The target is a TGF-beta family profile domain-containing protein from Perciformes.

Target sequence: MQEEDIQQSRWRRSPRDPNSPRTSRRNRKKTKSSRDCHLERREMRVRDLGLGYDSDEIVLFKYCVGTCHSARKNYDLALKALMDNGSISDKRVSSHPCCRPTRYETVSFMDTQTTWQTIRWLSAANCSCVG

Starting binder sequence: GLKEVEKMILKEIKKAAKKAKHSEITRESLLLMPVLDLAKEFAEEEGLDFKKIHKEMQKELARPFIEAEEDADEKKIRRIVRITIRVLKRALAQ

Structure prediction before any mutation:
């Protein structure tokens, strides 16, 4: 008797309207914000990178943008609560995961003397929530 | 001549494309090295202004174009070579 009720409950637990749009699940994913941690790129003159080079060659600078709220662990949540209630000072505390590269790319370019120069670790190769 | 330079650039780009699969140096940087090095050598031999050639190459072989493609593609490599030779031909005609 319990077994039949359980089995029938599983079968009838959430009957779906056949007219329900299945596309609403896809639309929900399609409307997902692009604020999540991701890679962006921008054309930059080498001289504008602030690294002491004087070339006007255009390179592709790749960098990380976005938030990492969903990557928080119990550590992050507990620490925030303790700082909010004054049990722990928030001075010098690094309190949440950050959108950062875990691998970098090296770029080479010609300087004004047409000589190759190399900038190690210039661009992000990927973007991840770290910390 | 240009035919010799074209063959050399094609050979060296193919080597660079294979190297790029295992390098922390960007694919576009690795592909541009043999292209610009051989174009510079040609320009010096022919008495051409390589700084002007380099500027034209930057316009026609922009790094976003080179980077935006998939892994080393034979079609893409031949297009890079063809564009390079076109720039060198224009420089010779001046």
């Amino acid at each position: 008797m319990q077994e039949e009720d359980i089995q029938q409950s599983r079968w009838r637990r959430s009957p779906r309207d056949p007219n329900s749009p299945r596309t609403s699940r896809r639309n929900r994913k399609k409307t997902k914000s692009s604020r999540d941690c991701h890679l962006e790129r921008r054309e930059m003159r080498v001289r504008d990178l602030g690294l002491g080079y004087d070339s006007d060659e255009i390179v592709l600078f790749k960098y990380c943008v976005g938030t990492c709220h969903s990557a928080r662990k119990n550590y992050d949540l507990a620490l925030k609560a303790l700082m909010d209630n004054g049990s722990i000072s928030d001075k010098r505390v690094s309190s949440h995961p950050c959108c950062r590269p875990t691998r970098y790319e090296t770029v080479s370019f010609m300087d004004t003397q047409t000589t190759w120069q190399t900038i190690r670790w210039l661009s992000a190769a990927n973007c991840s929530c770290v910390g | 001549g240009l035919k010799e330079v074209e063959k050399m650039i094609l050979k060296e780009i193919k080597k660079a494309a294979k190297k790029a699969k295992h390098s922390e140096i960007t694919r576009e940087s690795l592909l541009l090295m043999p292209v610009l090095d051989l174009a510079k050598e040609f320009a010096e031999e022919e008495g051409l202004d390589f700084k002007k050639i380099h500027k034209e190459m930057q316009k026609e072989l922009a790094r976003p174009f080179i980077e935006a493609e998939e892994d080393a593609d034979e079609k893409k490599i031949r297009r890079i070579v063809r564009i390079t030779i076109r720039v060198l031909k224009r420089a010779l005609a001046q």

However plausible they look, all the structures and binding effects here are computed, and none has been measured.

The first mutant, L32→K, scores in a way that suggests much poorer binding to the target. The binder's L32 sits in helix 2 and only grazes the target's W116, and with lysine there the complex cannot be modelled with confidence. Losing so slight a contact hardly explains the result. The starting design remains the parent.

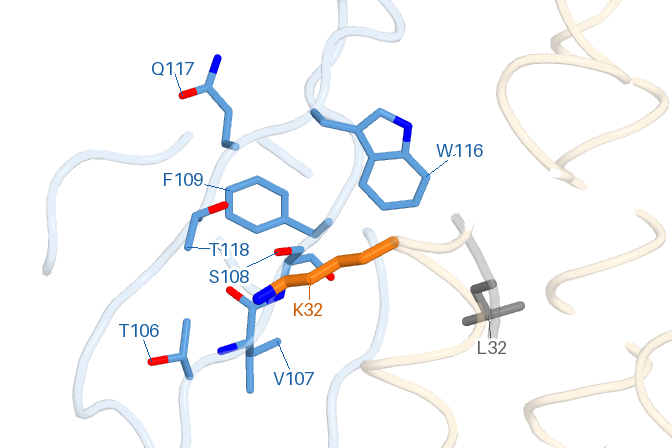
L32→K, overlaid on the parent's pose near target V107, S108 and W116, with the old side chain in gray, the new one in orange and target residues in blue. The close-ups each come from a single predicted structure, whose polar contacts are dashed; the text counts only contacts that most of the models share.

For binding to the target, T26→Y + S29→Q is predicted to be very harmful. In the parent, loop residue T26 rests against the target's E105 and hydrogen bonds to T106, backbone to backbone, while S29 in helix 2 bonds to the backbone of target S108. The mutant has no reliable placement. Small side chains probably allow this close approach to the target strand, but either change could be responsible.

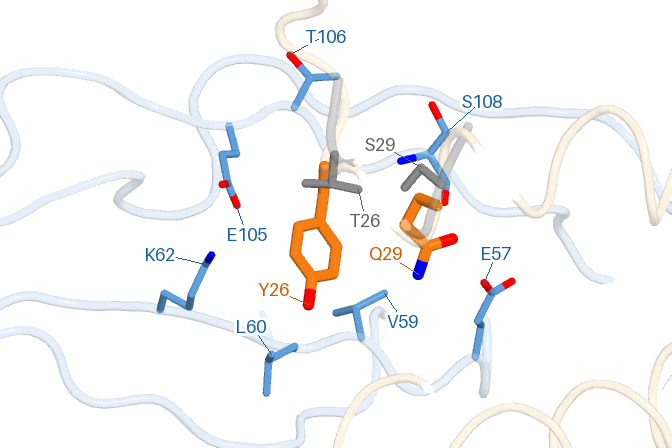
T26→Y + S29→Q, with target E105, T106 and S108.

With F50→Y applied, predicted binding is maintained. This helix 3 ring lies against the target's M110 and T114 with or without the hydroxyl. Elsewhere, the binder's H54 gains a hydrogen bond to target E57, and its R63 gains one to the backbone of target I58, to no net benefit. The parent keeps its phenylalanine.

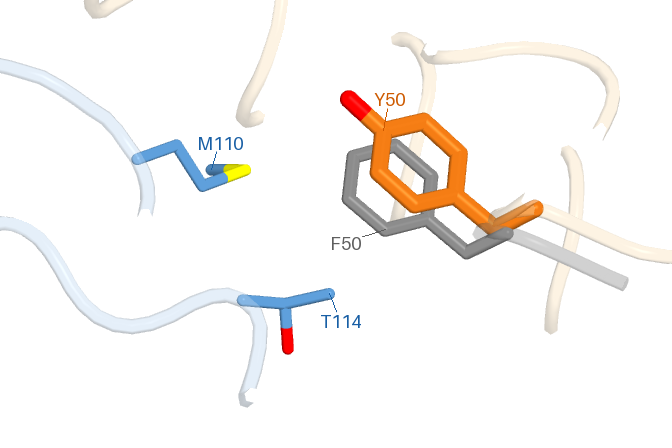
F50→Y, with target M110 and T114.

Scoring S29→L + M33→W suggests far weaker binding. Leucine removes the hydroxyl that serine offers to the target's S108 backbone, and tryptophan puts a rigid double ring where the flexible M33, also in helix 2, meets target W116. No trustworthy complex emerges. Crowding is plausible at both sites, and this mutant cannot separate them.

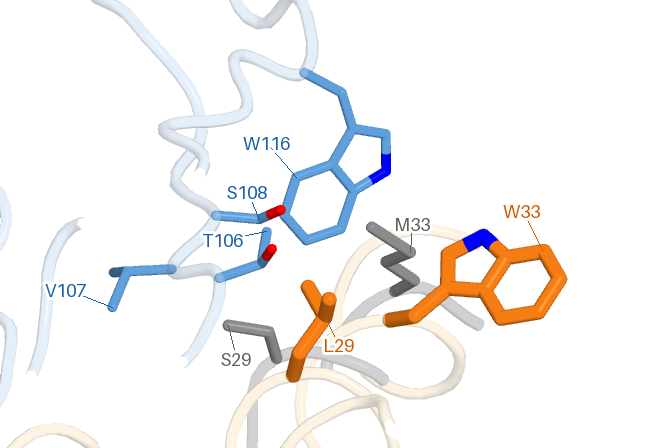
S29→L + M33→W, with target V107, S108 and W116.

The change L32→Y is predicted to be inconsequential for binding. Where leucine only brushed the target's W116, tyrosine lies against target E57 and hydrogen bonds to it. The binder's I66 also picks up target E43, and its E69 picks up L60 and K62. So position 32 can reach E57, but these extra contacts bring no advantage and the change is not kept.

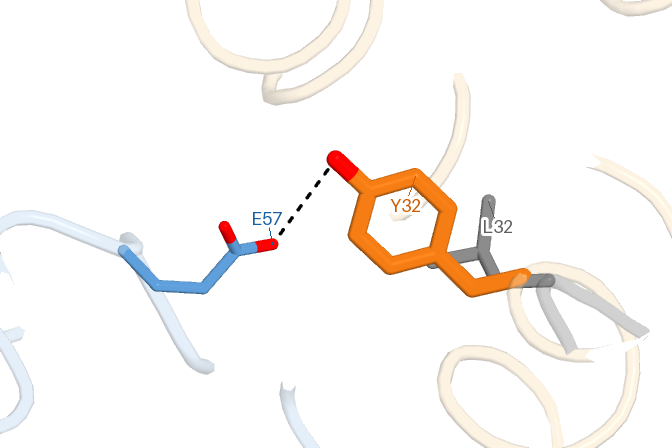
L32→Y, with target E57.

With S29→N, binding is expected to be sharply reduced. Asparagine still touches the target's S108 and still hydrogen bonds to its backbone, and the binder's I66 gains contact with target E43, so the contacts alone do not account for the drop. My inference is that the larger amide fits poorly in a space suited to serine.

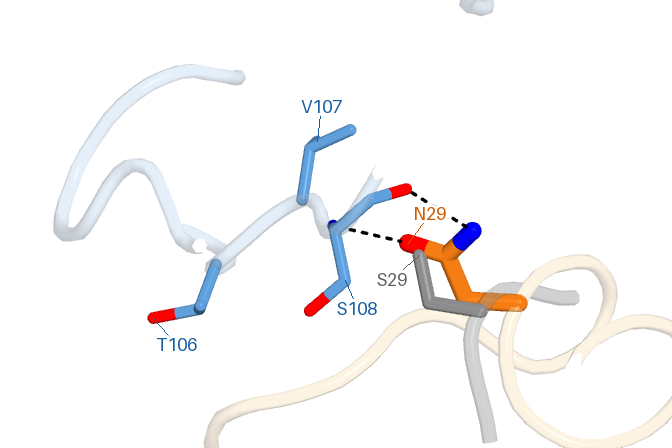
S29→N, with target T106, V107 and S108.

The model also suggests much poorer binding for S29→Y. The ring gives up serine's contacts with target S108, lying instead against V59 and V107 and hydrogen bonding to the backbone of L60. The binder's E69 gains a salt bridge to target K62, yet none of this compensates. Every replacement at 29 has been larger than serine and has fared badly, which points to a limit on size.

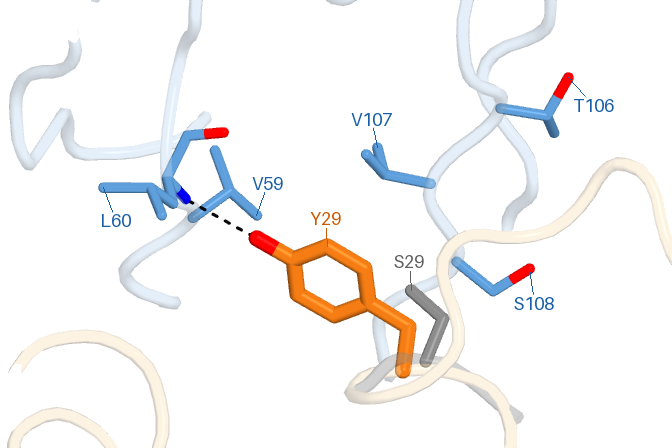
S29→Y, with target V59, L60, V107 and S108.

For predicted binding, K40→F is very damaging. From helix 2, the binder's lysine hydrogen bonds to both the backbone and the side chain of the target's T114. A phenyl ring can donate neither bond, and the mutant finds no convincing position on the target. This spot seems to call for a long, polar donor.

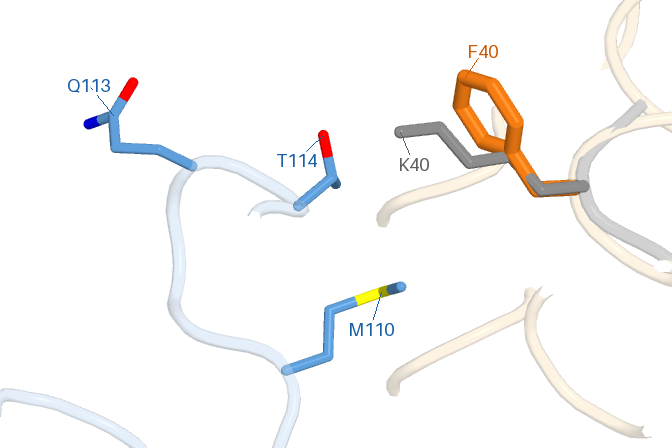
K40→F, with target M110, Q113 and T114.

With L32→S + D37→G applied, binding presumably falls a long way. Serine at 32 only skims the target's S108 and W116, not very different from leucine. The binder's D37 had leaned on W116 and hydrogen bonded to it, whereas glycine scarcely reaches it and may also loosen helix 2. I suspect the glycine, though it is not tested alone.

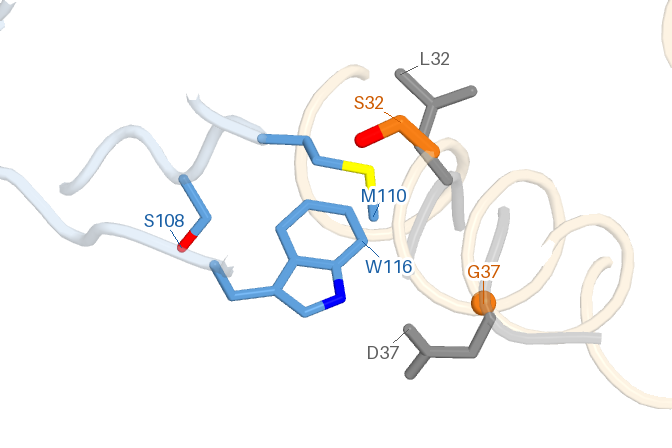
L32→S + D37→G, with target S108, M110 and W116.

Scoring T26→L suggests a large loss of binding. The binder's threonine had contacted target E105 and paired its backbone with T106, and with leucine the docking becomes uncertain. Leucine has the same backbone groups, so the side chain evidently matters. Threonine is compact and favors an extended chain, which may explain why neither bulkier replacement at 26 has fared well.

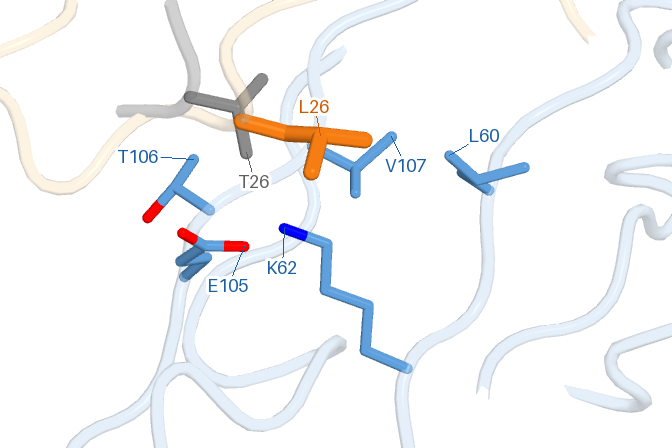
T26→L, with target E105, T106 and V107.

For binding to the target, E24→D is predicted to be beneficial. This binder loop residue keeps its backbone hydrogen bond with target T106, and aspartate adds a hydrogen bond to the threonine side chain. The charge is unchanged, so the likely advantage is geometric, with the shorter side chain holding its carboxylate where the hydroxyl can meet it. This mutant becomes the parent.

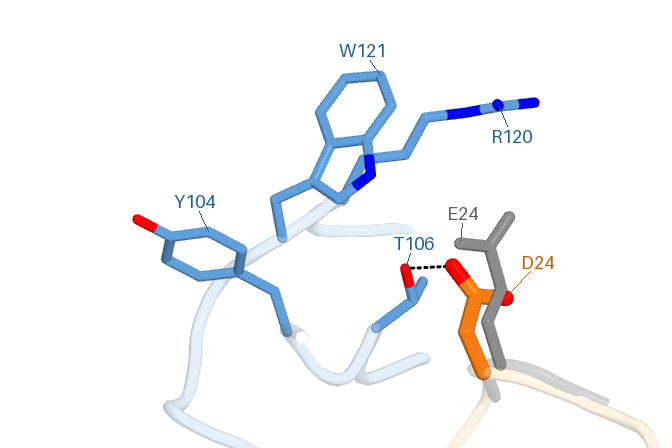
E24→D, with target Y104, T106, R120 and W121.

With L32→K applied to the new parent, predicted binding is again greatly reduced. As before, the binder gives up only a glancing contact with target W116, yet its placement becomes unreliable. The contacts still offer no explanation, and D24 does not rescue the lysine.

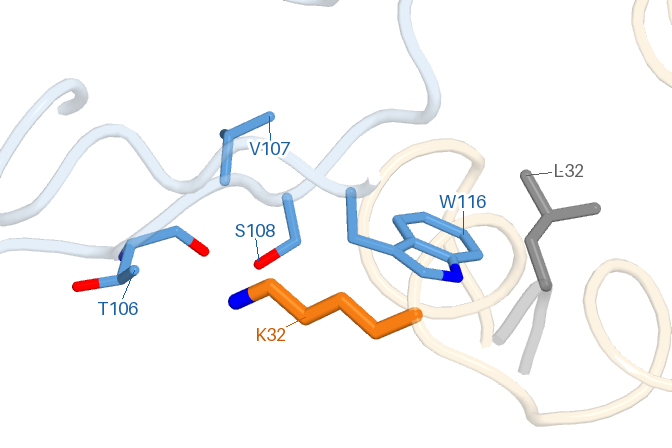
L32→K, overlaid on the parent's pose near target T106, V107, S108 and W116.

The calculation for M33→N suggests much weaker binding. The binder's methionine lies against the indole of target W116, a good match between a pliable nonpolar chain and an aromatic face. Asparagine is shorter, polar and less at home in a helix. It probably cannot cover the ring, and no dependable complex is found.

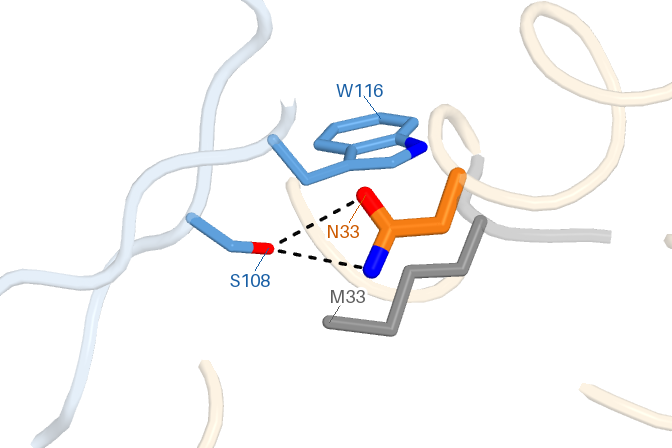
M33→N, with target S108 and W116.

The pair L36→D + R63→H is predicted to be very harmful to binding. In the parent, L36 of helix 2 nestles against the target's M110 and W116. R63 of helix 3 touches target V59 and F109, forms a salt bridge with E57 and bonds to the S108 backbone. The mutant cannot be placed reliably. Aspartate would put a charge on a greasy patch and histidine lacks arginine's reach, so either could do the damage.

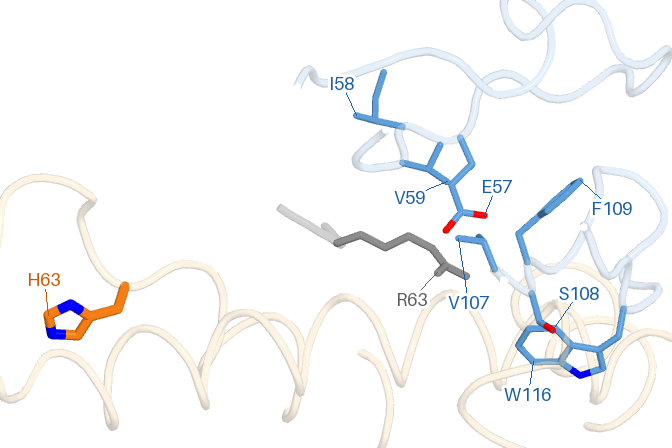
R63→H, from L36→D + R63→H, overlaid on the parent's pose near target E57, V59, S108 and F109.

With I25→L + P64→Y, binding is expected to drop steeply. Leucine in the binder's loop keeps isoleucine's contact with target T106. In helix 3, however, proline had sat against target E43, I58 and L60, and tyrosine makes no lasting contact. The surroundings shift too: the binder's E28 gains target L60 and K62, while its K51, Q58 and R63 lose Q113, E57 and V59, respectively. Position 64 looks the likelier cause, but it is not isolated.

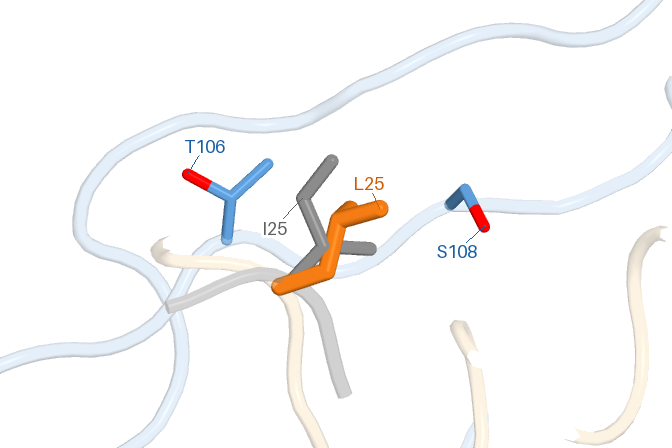
I25→L, from I25→L + P64→Y, with target T106 and S108.

Scoring E28→M + L32→K suggests better binding to the target. In helix 2, E28 had no persistent partner, whereas methionine settles against the target's L60. K32 now forms a salt bridge with target E57 and hydrogen bonds to the backbone of I58. Elsewhere, the binder's R63 trades V59 and the S108 backbone for a salt bridge with target E43, its I66 and K51 come against E43 and Q113, and its D24 loses the side-chain bond to T106.

Lysine alone fared very badly on this same parent, so its effect depends on position 28. Perhaps the nonpolar contact seats the helix so that lysine can reach E57, or removing the glutamate frees lysine from a competing partner one turn away. Methionine is not tested alone, so its own contribution is unknown. Both changes go into the new parent.

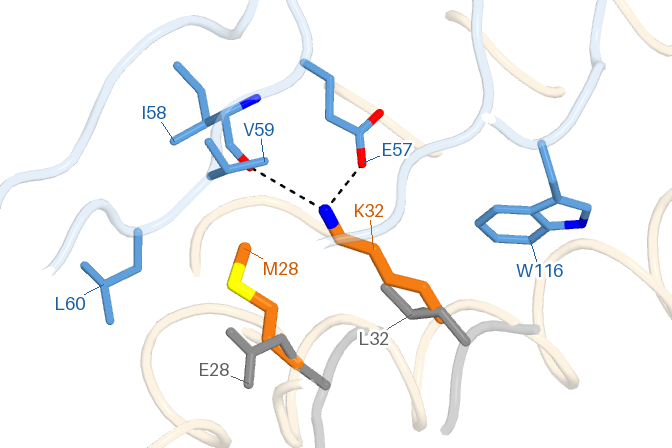
E28→M + L32→K, with target E57, I58, V59 and L60.

For binding, I25→E + H54→L is computed to be highly detrimental. The binder's I25 had rested against target T106, and its H54, in helix 3, against M110. With both replaced, the model settles on no clear arrangement. Glutamate brings a charge to a nonpolar contact right beside the acidic D24, and leucine lacks histidine's flat, polar ring, but I cannot apportion the loss between them.

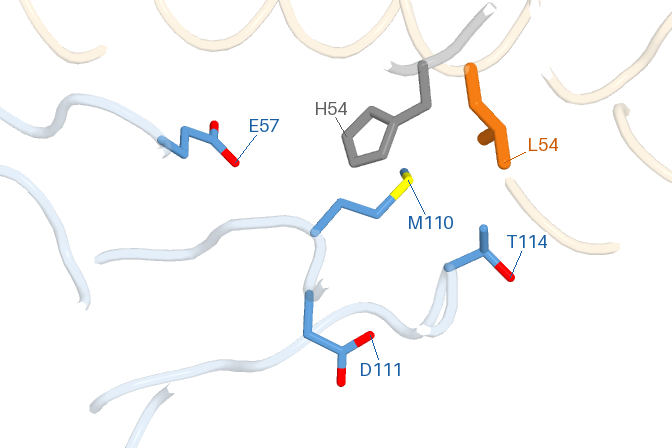
H54→L, from I25→E + H54→L, with target E57, M110, D111 and T114.

With M33→L + Q58→L applied, binding is presumably much reduced. Leucine at 33 still meets the target's W116. In helix 3, Q58 had hydrogen bonded to target E57, and leucine merely lies against that carboxylate. The binder's E69 also loses some contact with target K62. Replacing a polar partner of E57 could be costly, as could a branched side chain fitting W116 less well than methionine.

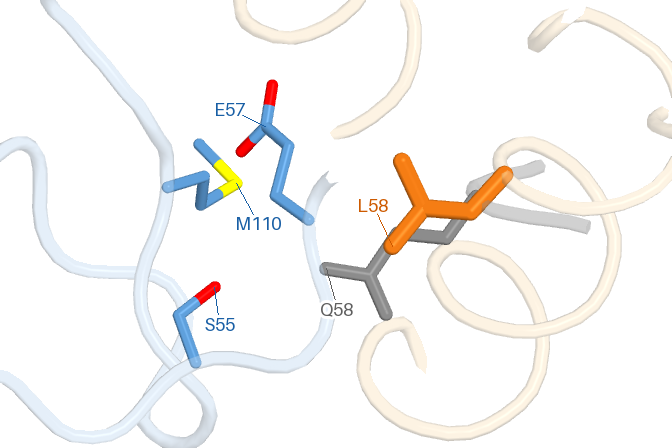
Q58→L, from M33→L + Q58→L, with target S55, E57 and M110.

The prediction for F50→M + E70→D suggests essentially unchanged binding. Methionine at 50 keeps the binder's contact with target T114 but lets go of M110, while the shorter acid at loop position 70 preserves the salt bridge to target R41. Both positions appear to have some latitude, and the parent stays as it is.

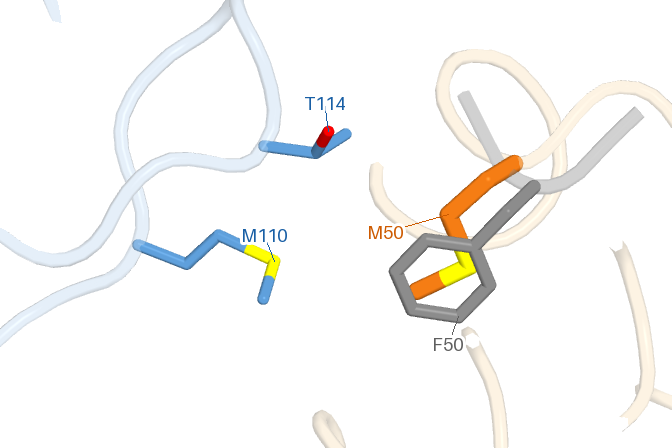
F50→M, from F50→M + E70→D, with target M110 and T114.

The best design overall therefore carries E24→D + E28→M + L32→K. It is predicted to bind far better than the starting design, and its interface is modelled with confidence.

Final binder sequence: GLKEVEKMILKEIKKAAKKAKHSDITRMSLLKMPVLDLAKEFAEEEGLDFKKIHKEMQKELARPFIEAEEDADEKKIRRIVRITIRVLKRALAQ

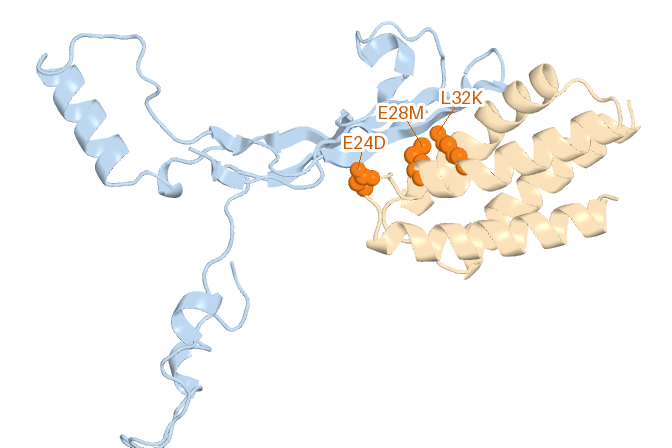
The whole final complex, with the target in pale blue, the binder in pale orange and side chains that differ from the start as orange spheres.

The predictions favor a binder that lies close along the target strand from E105 to S108. That means backbone pairing with T106 from binder positions 24 and 26, preferably aspartate and threonine, a nonpolar residue between them, and serine at 29 against the S108 backbone. Bulkier residues at 26 and 29 are best avoided, even when they offer new contacts.

Around the target's M110 and W116, the models favor nonpolar cover from the binder's M33 and L36, with hydrogen bonds from D37 to W116 and from K40 to T114. Asparagine at 33 and phenylalanine at 40 are each costly alone, while the evidence for L36, D37 and H54 comes only from paired changes. Position 50 accepts other large, mostly nonpolar side chains.

On the neighboring surface, the favored combination is methionine at binder position 28 against target L60 together with lysine at 32 reaching E57 and the I58 backbone. Avoid that lysine while 28 is still glutamate. The remaining polar contacts in the final model pair binder Q58 with target E57, K51 with Q113, R63 with E43, E69 with K62 and an acid at 70 with R41. These are reasonable to preserve, although none is tested by itself.